Target, a DUF2764 family protein from the PVC group of bacteria (possibly a single domain of it): MSVIYLLSSLPLLRFDTPPALAPEAFLSACRDQLGAADAAAAEALLTGTACDHPFVAAWRDRDTILRNAVARQRARLAGTEASRWLRHAQGCDTRIESLVEDAFDEPDPQRREKALDKIRWLIVEELQGPDPLDVKGVFAYAVKLALLTRWAALTPEQGVATFDRLTEIPLTLNTGE

Starting binder, a 75-residue minibinder: MSEEKKLLIEMKKVIQDENLSEEEKTDALLELHAKLRKAVSKEEFKELMEGIGPVVFLKAGVGPTEIENIIDMED

A model of the two together, with the target as the first chain:
């Protein structure tokens, strides 16, 4: 099977729109049509796990820079030191720092996280590069699918039930003011 | 009672406290998550966050990006 066949079979993803493709279907297609190393990389990108692959390393480095920028913004707002949160990244990126700073102008936590995911979306498009037929297109798809799927997994009802089970004390959630 | 359970109860109290501002809840919850991360294994913390993370995010503003930082903090 070829990378081109896989790429042509993947539904279009749009930012802030529920994906048409389930993560399990994407992974099955990758295992069927990619070499083992590339299929493992796609799975690692989708699930956020470690993998010895150049694209995964590049993505994780960029995401670490973003996460460090978030830690610095949070420490600034709290008047504390960021150092215990910071992780090693190769170099710095003043553009990412500036974009994260702009995202922290948004007071609503959900809109702020969306802004961070938009930054992630743009970063992975840069890593993919200009060739639409490259396997990097599959890796970028994996990252984008993970971002979109994460939002669908935000189910506060399950969180309340889990909290209640773990503490044996009911959690009361107010939905209005 | 286990340290894990004590911390989870305190987190619920912070989420439910009508006298705290959103920023005060966020700051308190970040510290409580850091303590919880140290009280359990990394794998146990990840499982806990899959369960309770959505309600903490939606009610107190500790989002997925901050949770990833806490997952990766040094023991």
């Amino acid at each position: 099977m070829s990378v081109i066949y896989l790429l042509s079979s993947l539904p279009l993803l749009r930012f802030d729109t529920p994906p048409a493709l389930a993560p399990e279907a994407f992974l099955s297609a990758c295992r069927d049509q990619l070499g083992a190393a590339d299929a493992a990389a796609a799975e690692a990108l989708l699930t956020g796990t470690a993998c010895d692959h150049p694209f995964v390393a590049a993505w994780r480095d960029r995401d670490t820079i973003l996460r460090n920028a978030v830690a610095r913004q949070r420490a600034r707002l709290a008047g504390t030191e960021a150092s215990r949160w910071l992780r090693h990244a190769q170099g710095c990126d003043t553009r990412i720092e500036s974009l994260v700073e702009d995202a922290f102008d948004e007071p609503d936590p959900q809109r702020r996280e969306k802004a961070l995911d938009k930054i992630r979306w743009l970063i992975v498009e840069e890593l993919q590069g200009p060739d639409p037929l490259d396997v990097k297109g599959v890796f970028a798809y994996a990252v984008k699918l993970a971002l979109l799927t994460r939002w669908a997994a935000l189910t506060p009802e399950q969180g309340v039930a889990t909290f209640d089970r773990l503490t044996e004390i009911p959690l009361t959630l107010n939905t209005g003011e | 009672m286990s340290e894990e359970k004590k911390l989870l109860i305190e987190m619920k109290k912070v989420i439910q406290d009508e006298n705290l501002s959103e920023e005060e809840k966020t700051d308190a919850l970040l510290e409580l998550h850091a303590k919880l991360r140290k009280a359990v294994s990394k794998e146990e913390f990840k499982e806990l966050m899959e369960g309770i993370g959505p309600v903490v995010f939606l009610k107190a503003g500790v989002g997925p990006t901050e949770i990833e930082n806490i997952i990766d903090m040094e023991d």

The site had a largely nonpolar stretch, including the target's Trp151, Leu154, Phe163 and Thr167, which met the binder's first and third helices. The fourth helix lay against a more charged surface, where the target's Arg67, Arg74, Arg87 and Glu113 accompanied Trp85, a residue also reached by the second helix. All structures and binding effects described here were computed, and none was measured. Each mutant was compared with the parent sequence, meaning the best design up to that point.

The first mutant had valine in place of Leu8 and tyrosine in place of Asp72. In the binder's first helix, Leu8 had rested on the target's Phe163 and Leu166; in the fourth, Asp72 had formed a salt bridge with Arg67 and lain against Arg87. The model indicated a weaker interface, and the pair was dropped. Valine kept leucine's partners and added Thr167, whereas tyrosine retained only a backbone hydrogen bond to Arg87. Either mutation could have been responsible.

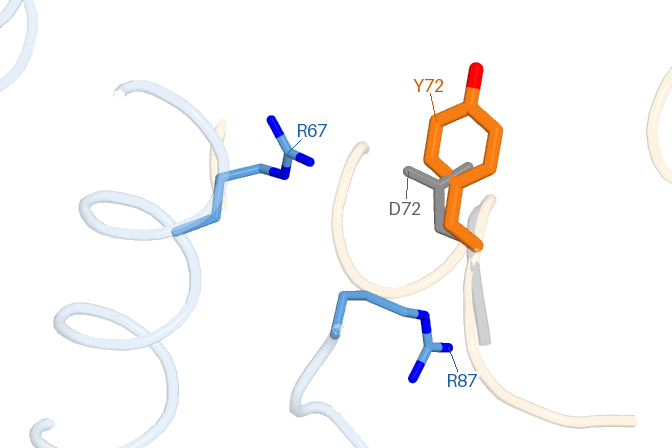
Tyrosine in place of Asp72 near Arg67 and Arg87, with the old side chain gray, the new one orange and target residues blue. The close-ups each come from a single predicted structure, whose polar contacts are dashed; only those that persist from model to model count as bonds in the text.

Aspartate was next put in place of the binder's Glu68, a fourth-helix residue that touched the target's Arg67 and hydrogen-bonded to it through the backbone. This left the binder no more or less sticky in the prediction, and the parent sequence stood. The shorter side chain lost its packing but the hydrogen bond survived, suggesting that the extra length contributed little.

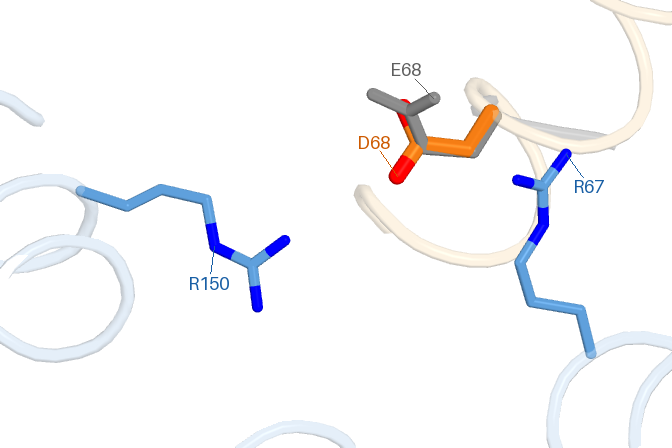
Aspartate in place of Glu68, with the target's Arg67 and Arg150.

Another mutant had leucine in place of Pro64, which lay early in the fourth helix against the target's Glu113 and Arg150. Following this mutation, predicted binding was essentially unchanged, and proline stayed. Leucine kept both partners and gained a backbone hydrogen bond to Glu113, so another nonpolar side chain could apparently stand in for the ring.

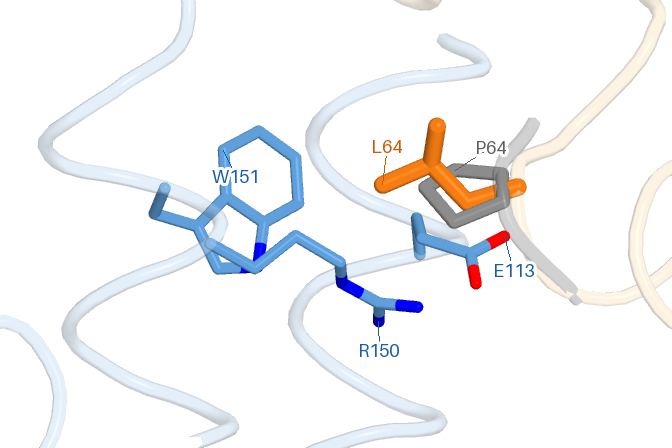
Leucine in place of Pro64, with the target's Glu113, Arg150 and Trp151.

Threonine in place of Leu58 was then combined with aspartate in place of Glu68, the neighbor of the target's Arg67. From the third helix, Leu58 had reached the target's Gln110 and Pro156. The model left the interface about as strong as before, and neither mutation was adopted. Threonine only grazed leucine's partners, while aspartate this time kept its packing as well as its hydrogen bond. The leucine contacts seemed dispensable.

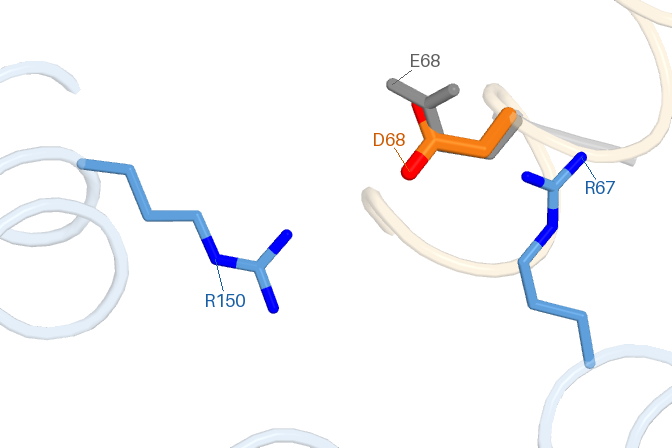
Aspartate in place of Glu68 in the double mutant, beside the target's Arg67 and Arg150.

Glutamine was tried in place of Pro64, the binder residue lying on the target's Glu113 and Arg150. It rendered the binder less sticky in the prediction and was set aside. Glutamine still touched Arg150 but had lost Glu113. Since leucine had been tolerated, this position probably favored a nonpolar side chain able to cover both target residues.

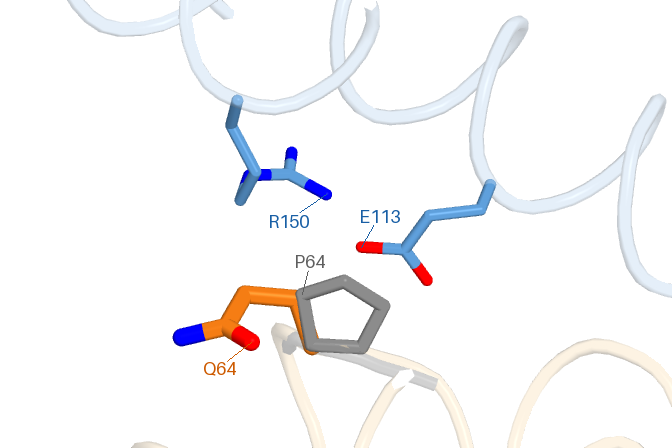
Glutamine in place of Pro64, with the target's Glu113 and Arg150.

Tryptophan in place of Asp72 tested, by itself, the binder position that paired with the target's Arg67 and lay on Arg87. The complex showed impaired binding in the model, so aspartate remained. As with tyrosine, only the backbone hydrogen bond to Arg87 survived, and the binder's Glu68 lost its hydrogen bond to Arg67. A bulky ring may have fitted poorly among these arginines, offering nothing in return for the salt bridge.

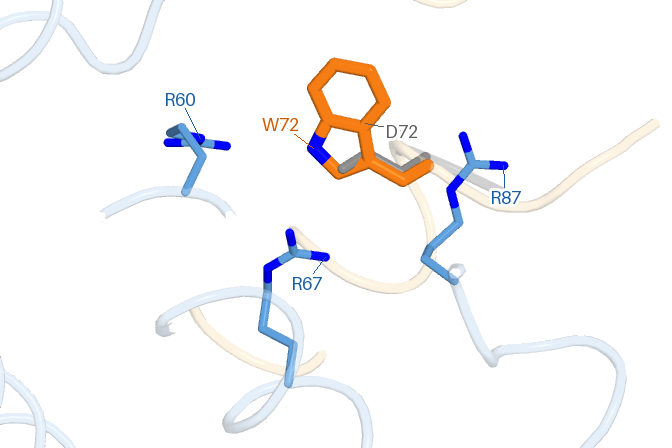
Tryptophan in place of Asp72, among the target's Arg60, Arg67 and Arg87.

In the binder's second helix, glycine went in place of Ala34, whose methyl group touched the target's Trp85. The model judged the interface about equally strong, and alanine was retained. Glycine made no consistent contact with the target, implying that the methyl group had been worth little.

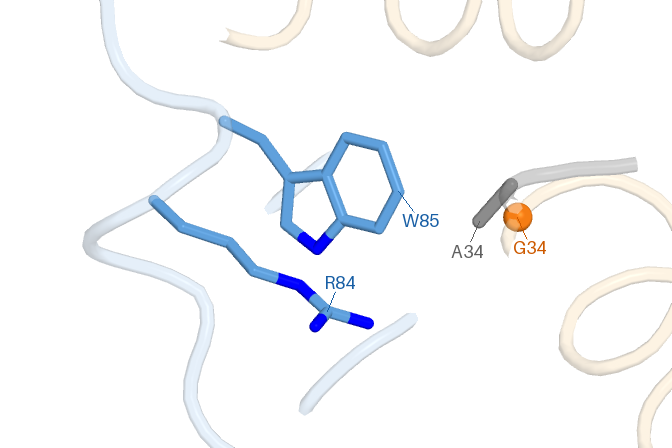
Glycine in place of Ala34, near the target's Arg84 and Trp85.

Tyrosine in place of Ala34 put a much larger side chain at the same spot by the target's Trp85. Predicted stickiness was much the same, and the parent sequence again stood. The ring settled against Arg84 instead of Trp85. Tolerance of both glycine and tyrosine suggested a roomy edge of the interface.

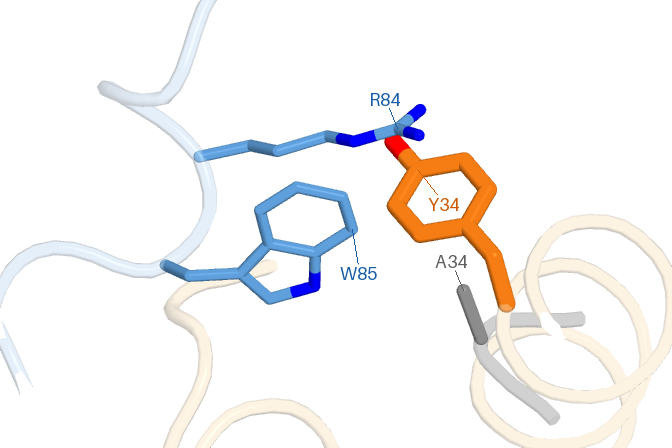
Tyrosine in place of Ala34, near the target's Arg84 and Trp85.

The next mutant had asparagine in place of Gln16, a first-helix residue touching Leu171 in the target's tail. After this mutation the computed binding was about the same, and glutamine was kept. The shorter amide had no lasting target contact, so this peripheral touch presumably mattered little.

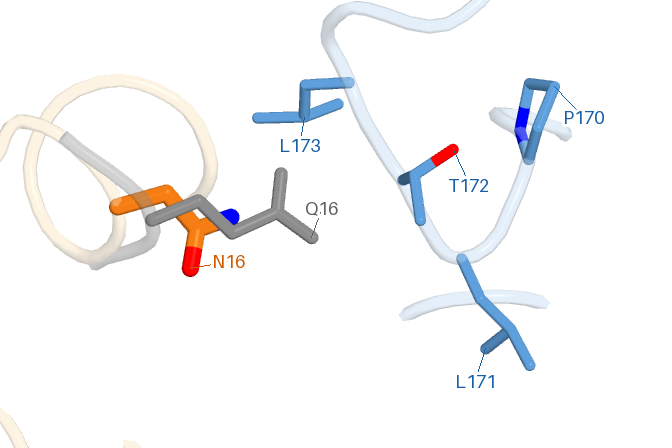
Asparagine in place of Gln16, beside the target's Pro170, Leu171, Thr172 and Leu173.

Two fourth-helix mutations came together, aspartate in place of Glu66 and threonine in place of Asn69. Glu66 had leaned on the target's Val70 and formed a salt bridge with Arg74, while sitting near the like charge of Glu113. Asn69 had lain on Arg67 and hydrogen-bonded to its backbone. The model indicated a stronger interface, and this mutant became the parent sequence.

Aspartate preserved the salt bridge while withdrawing from Val70 and Glu113. Threonine left Arg67, settled on Trp85 and made a backbone hydrogen bond to Arg87. Reduced repulsion and a methyl group against the indole ring were both plausible benefits, but neither mutation was tested alone.

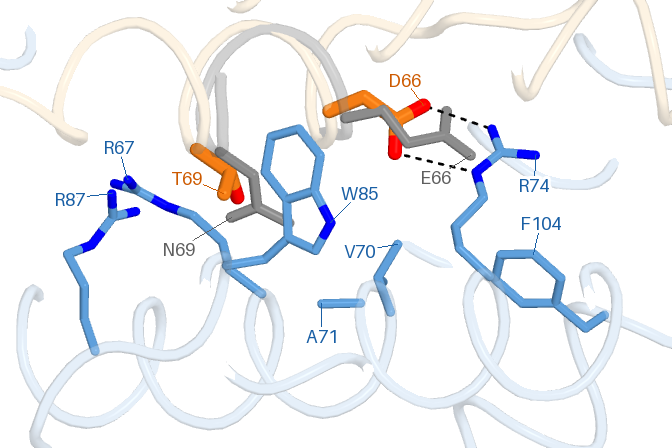
Aspartate in place of Glu66 and threonine in place of Asn69, with target residues including Arg67, Val70, Arg74, Trp85 and Arg87.

Lysine in place of Ile9 was paired with glutamine in place of Glu68. These binder positions had touched the target's Thr167 and Arg67, respectively. The pair made the binder neither stickier nor less sticky in the prediction and was not kept. Lysine still lay on Thr167, perhaps through its hydrocarbon stem, and glutamine touched Arg67 without the backbone hydrogen bond. A negative charge at position 68 appeared unnecessary.

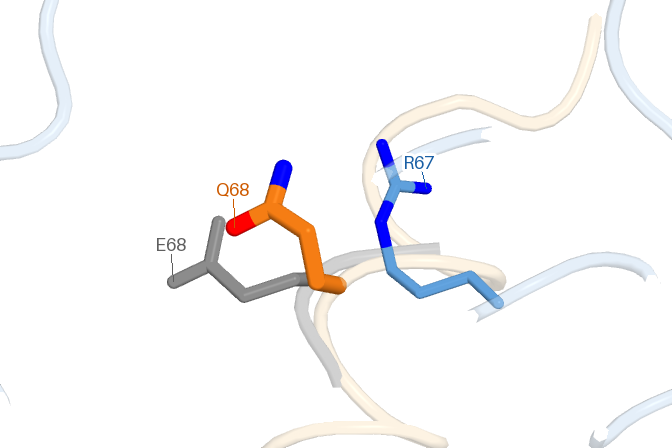
Glutamine in place of Glu68, beside the target's Arg67.

Valine was then put in place of Thr26, a second-helix residue that only brushed the target's Arg74. The complex showed improved binding in the model, and valine joined the parent sequence. It packed against Arg74, while the binder's Leu30 came onto Trp85 and its Glu22 formed a salt bridge with the target's Arg112. Exchanging a hydroxyl for a methyl in a side chain of similar shape probably suited the nonpolar stem of the arginine and let the helix sit closer.

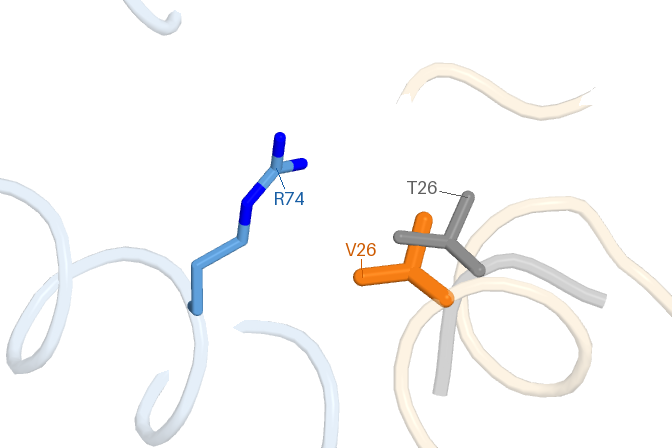
Valine in place of Thr26, beside the target's Arg74.

One mutant combined isoleucine in place of Leu8 with lysine in place of Leu30. The former leucine had rested on the target's Phe163 and Leu166, and the latter on Trp85. The model indicated a far weaker interface, and the pair was discarded. No reliable bound arrangement emerged, so new contacts could not be read. A positive charge beside Trp85 and its neighboring arginines may have been disruptive, as may a beta-branched residue at position 8, but the two effects could not be separated.

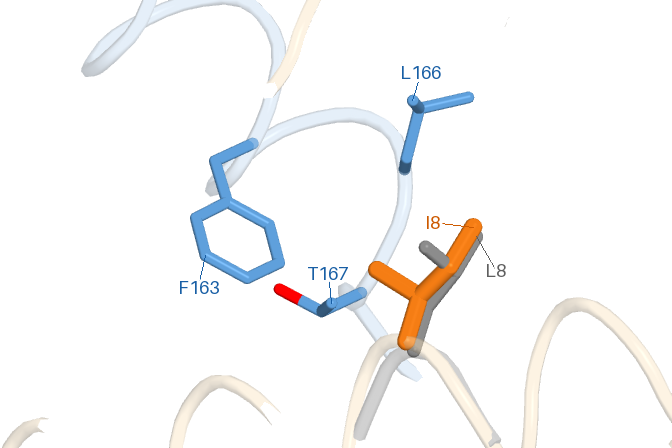
Isoleucine in place of Leu8, laid onto the parent sequence's pose, with the target's Phe163, Leu166 and Thr167.

Phenylalanine in place of Ala34 came with leucine in place of Asp72. Alanine had touched the target's Trp85, and aspartate had paired with Arg67. The binder was predicted to be about as sticky as before, and the parent sequence was retained. Phenylalanine lay on Trp85, while leucine scarcely reached Arg67 or Arg87. Either the salt bridge was expendable, and the earlier trouble at position 72 came from aromatic bulk, or phenylalanine made up for its loss.

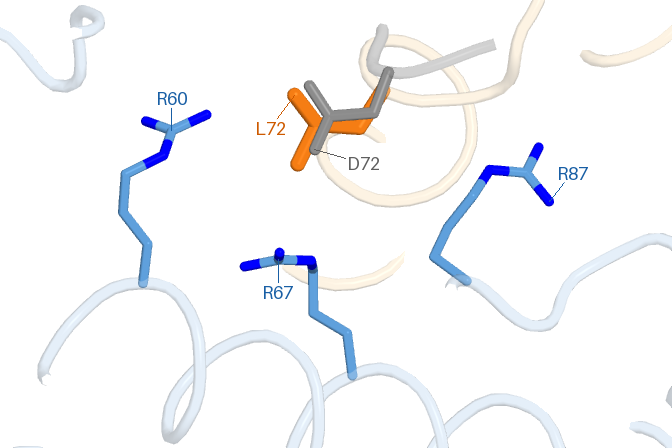
Leucine in place of Asp72, among the target's Arg60, Arg67 and Arg87.

Leucine was tried in place of Met73, which sat in the binder's terminal loop and skimmed the target's Arg87. Predicted binding showed no real change, and methionine stayed. Leucine reached Trp85, but the binder's Thr69 lost its backbone hydrogen bond to Arg87, so gain and loss may have cancelled.

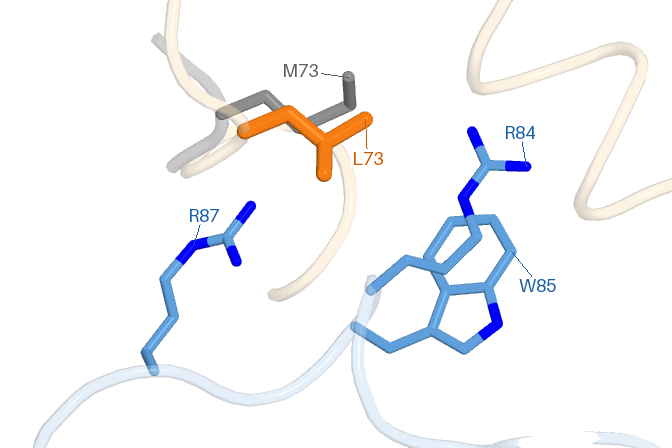
Leucine in place of Met73, with the target's Arg84, Trp85 and Arg87.

Asparagine in place of Asp27 was combined with tyrosine in place of Pro54. From the second and third helices, the original residues had touched the target's Ala78 and Leu154, respectively. The model found the interface about as strong as before, and neither mutation was carried forward. Asparagine lost steady contact, and tyrosine simply took over the packing on Leu154, its larger ring finding no additional partner.

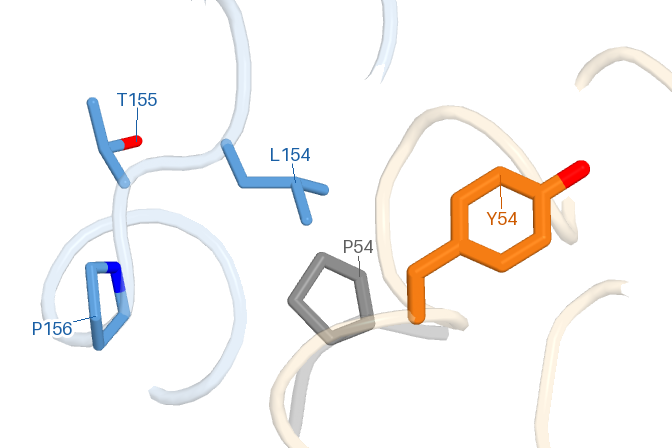
Tyrosine in place of Pro54, with the target's Leu154, Thr155 and Pro156.

Alanine went in place of Gly51, a third-helix residue with only glancing contact to the target's Gly159 and Thr162. It rendered the binder stickier in the prediction and was adopted. Alanine merely brushed those residues and Leu154, while the binder's Leu8 slipped off Leu166 and its Val55 off Phe163. The contacts did not explain the gain; alanine's greater helix propensity may have steadied the binder.

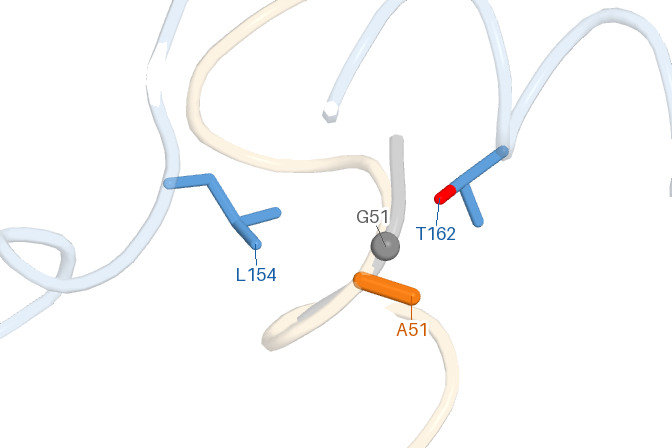
Alanine in place of Gly51, with the target's Leu154 and Thr162.

That mutant was the best design overall, with a confidently modelled interface and far better predicted binding than the starting binder. It carried valine in place of Thr26, alanine in place of Gly51, aspartate in place of Glu66 and threonine in place of Asn69.

Final sequence: MSEEKKLLIEMKKVIQDENLSEEEKVDALLELHAKLRKAVSKEEFKELMEAIGPVVFLKAGVGPTDIETIIDMED

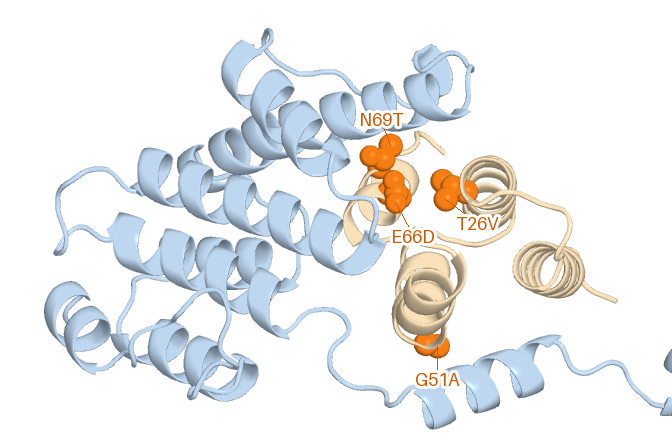
The whole final complex, with the target pale blue, the binder pale orange and side chains that differ from the start as orange spheres.

Taken together, the predictions favored nonpolar cover for the target's exposed rings. The binder's Leu8, Ile15 and Ile52 lay on Phe163, its Pro54, Phe57 and Ile67 on Trp151, and its Leu30, Thr69 and Ile70 on Trp85. Polar anchors accompanied them, with Lys12 bonding to the target's Asp164 and Thr167, and Thr65 to Glu113 and Arg120, although many of these binder positions were never varied. The target's Arg74 was best served by a short acid at binder position 66 and valine at 26. Alanine was preferred to glycine at 51, and proline or leucine suited 64, while positions 16, 34 and 68 were permissive.

The predictions argued against glutamine at 64, large aromatic residues at 72 and, most strongly, isoleucine at 8 combined with lysine at 30.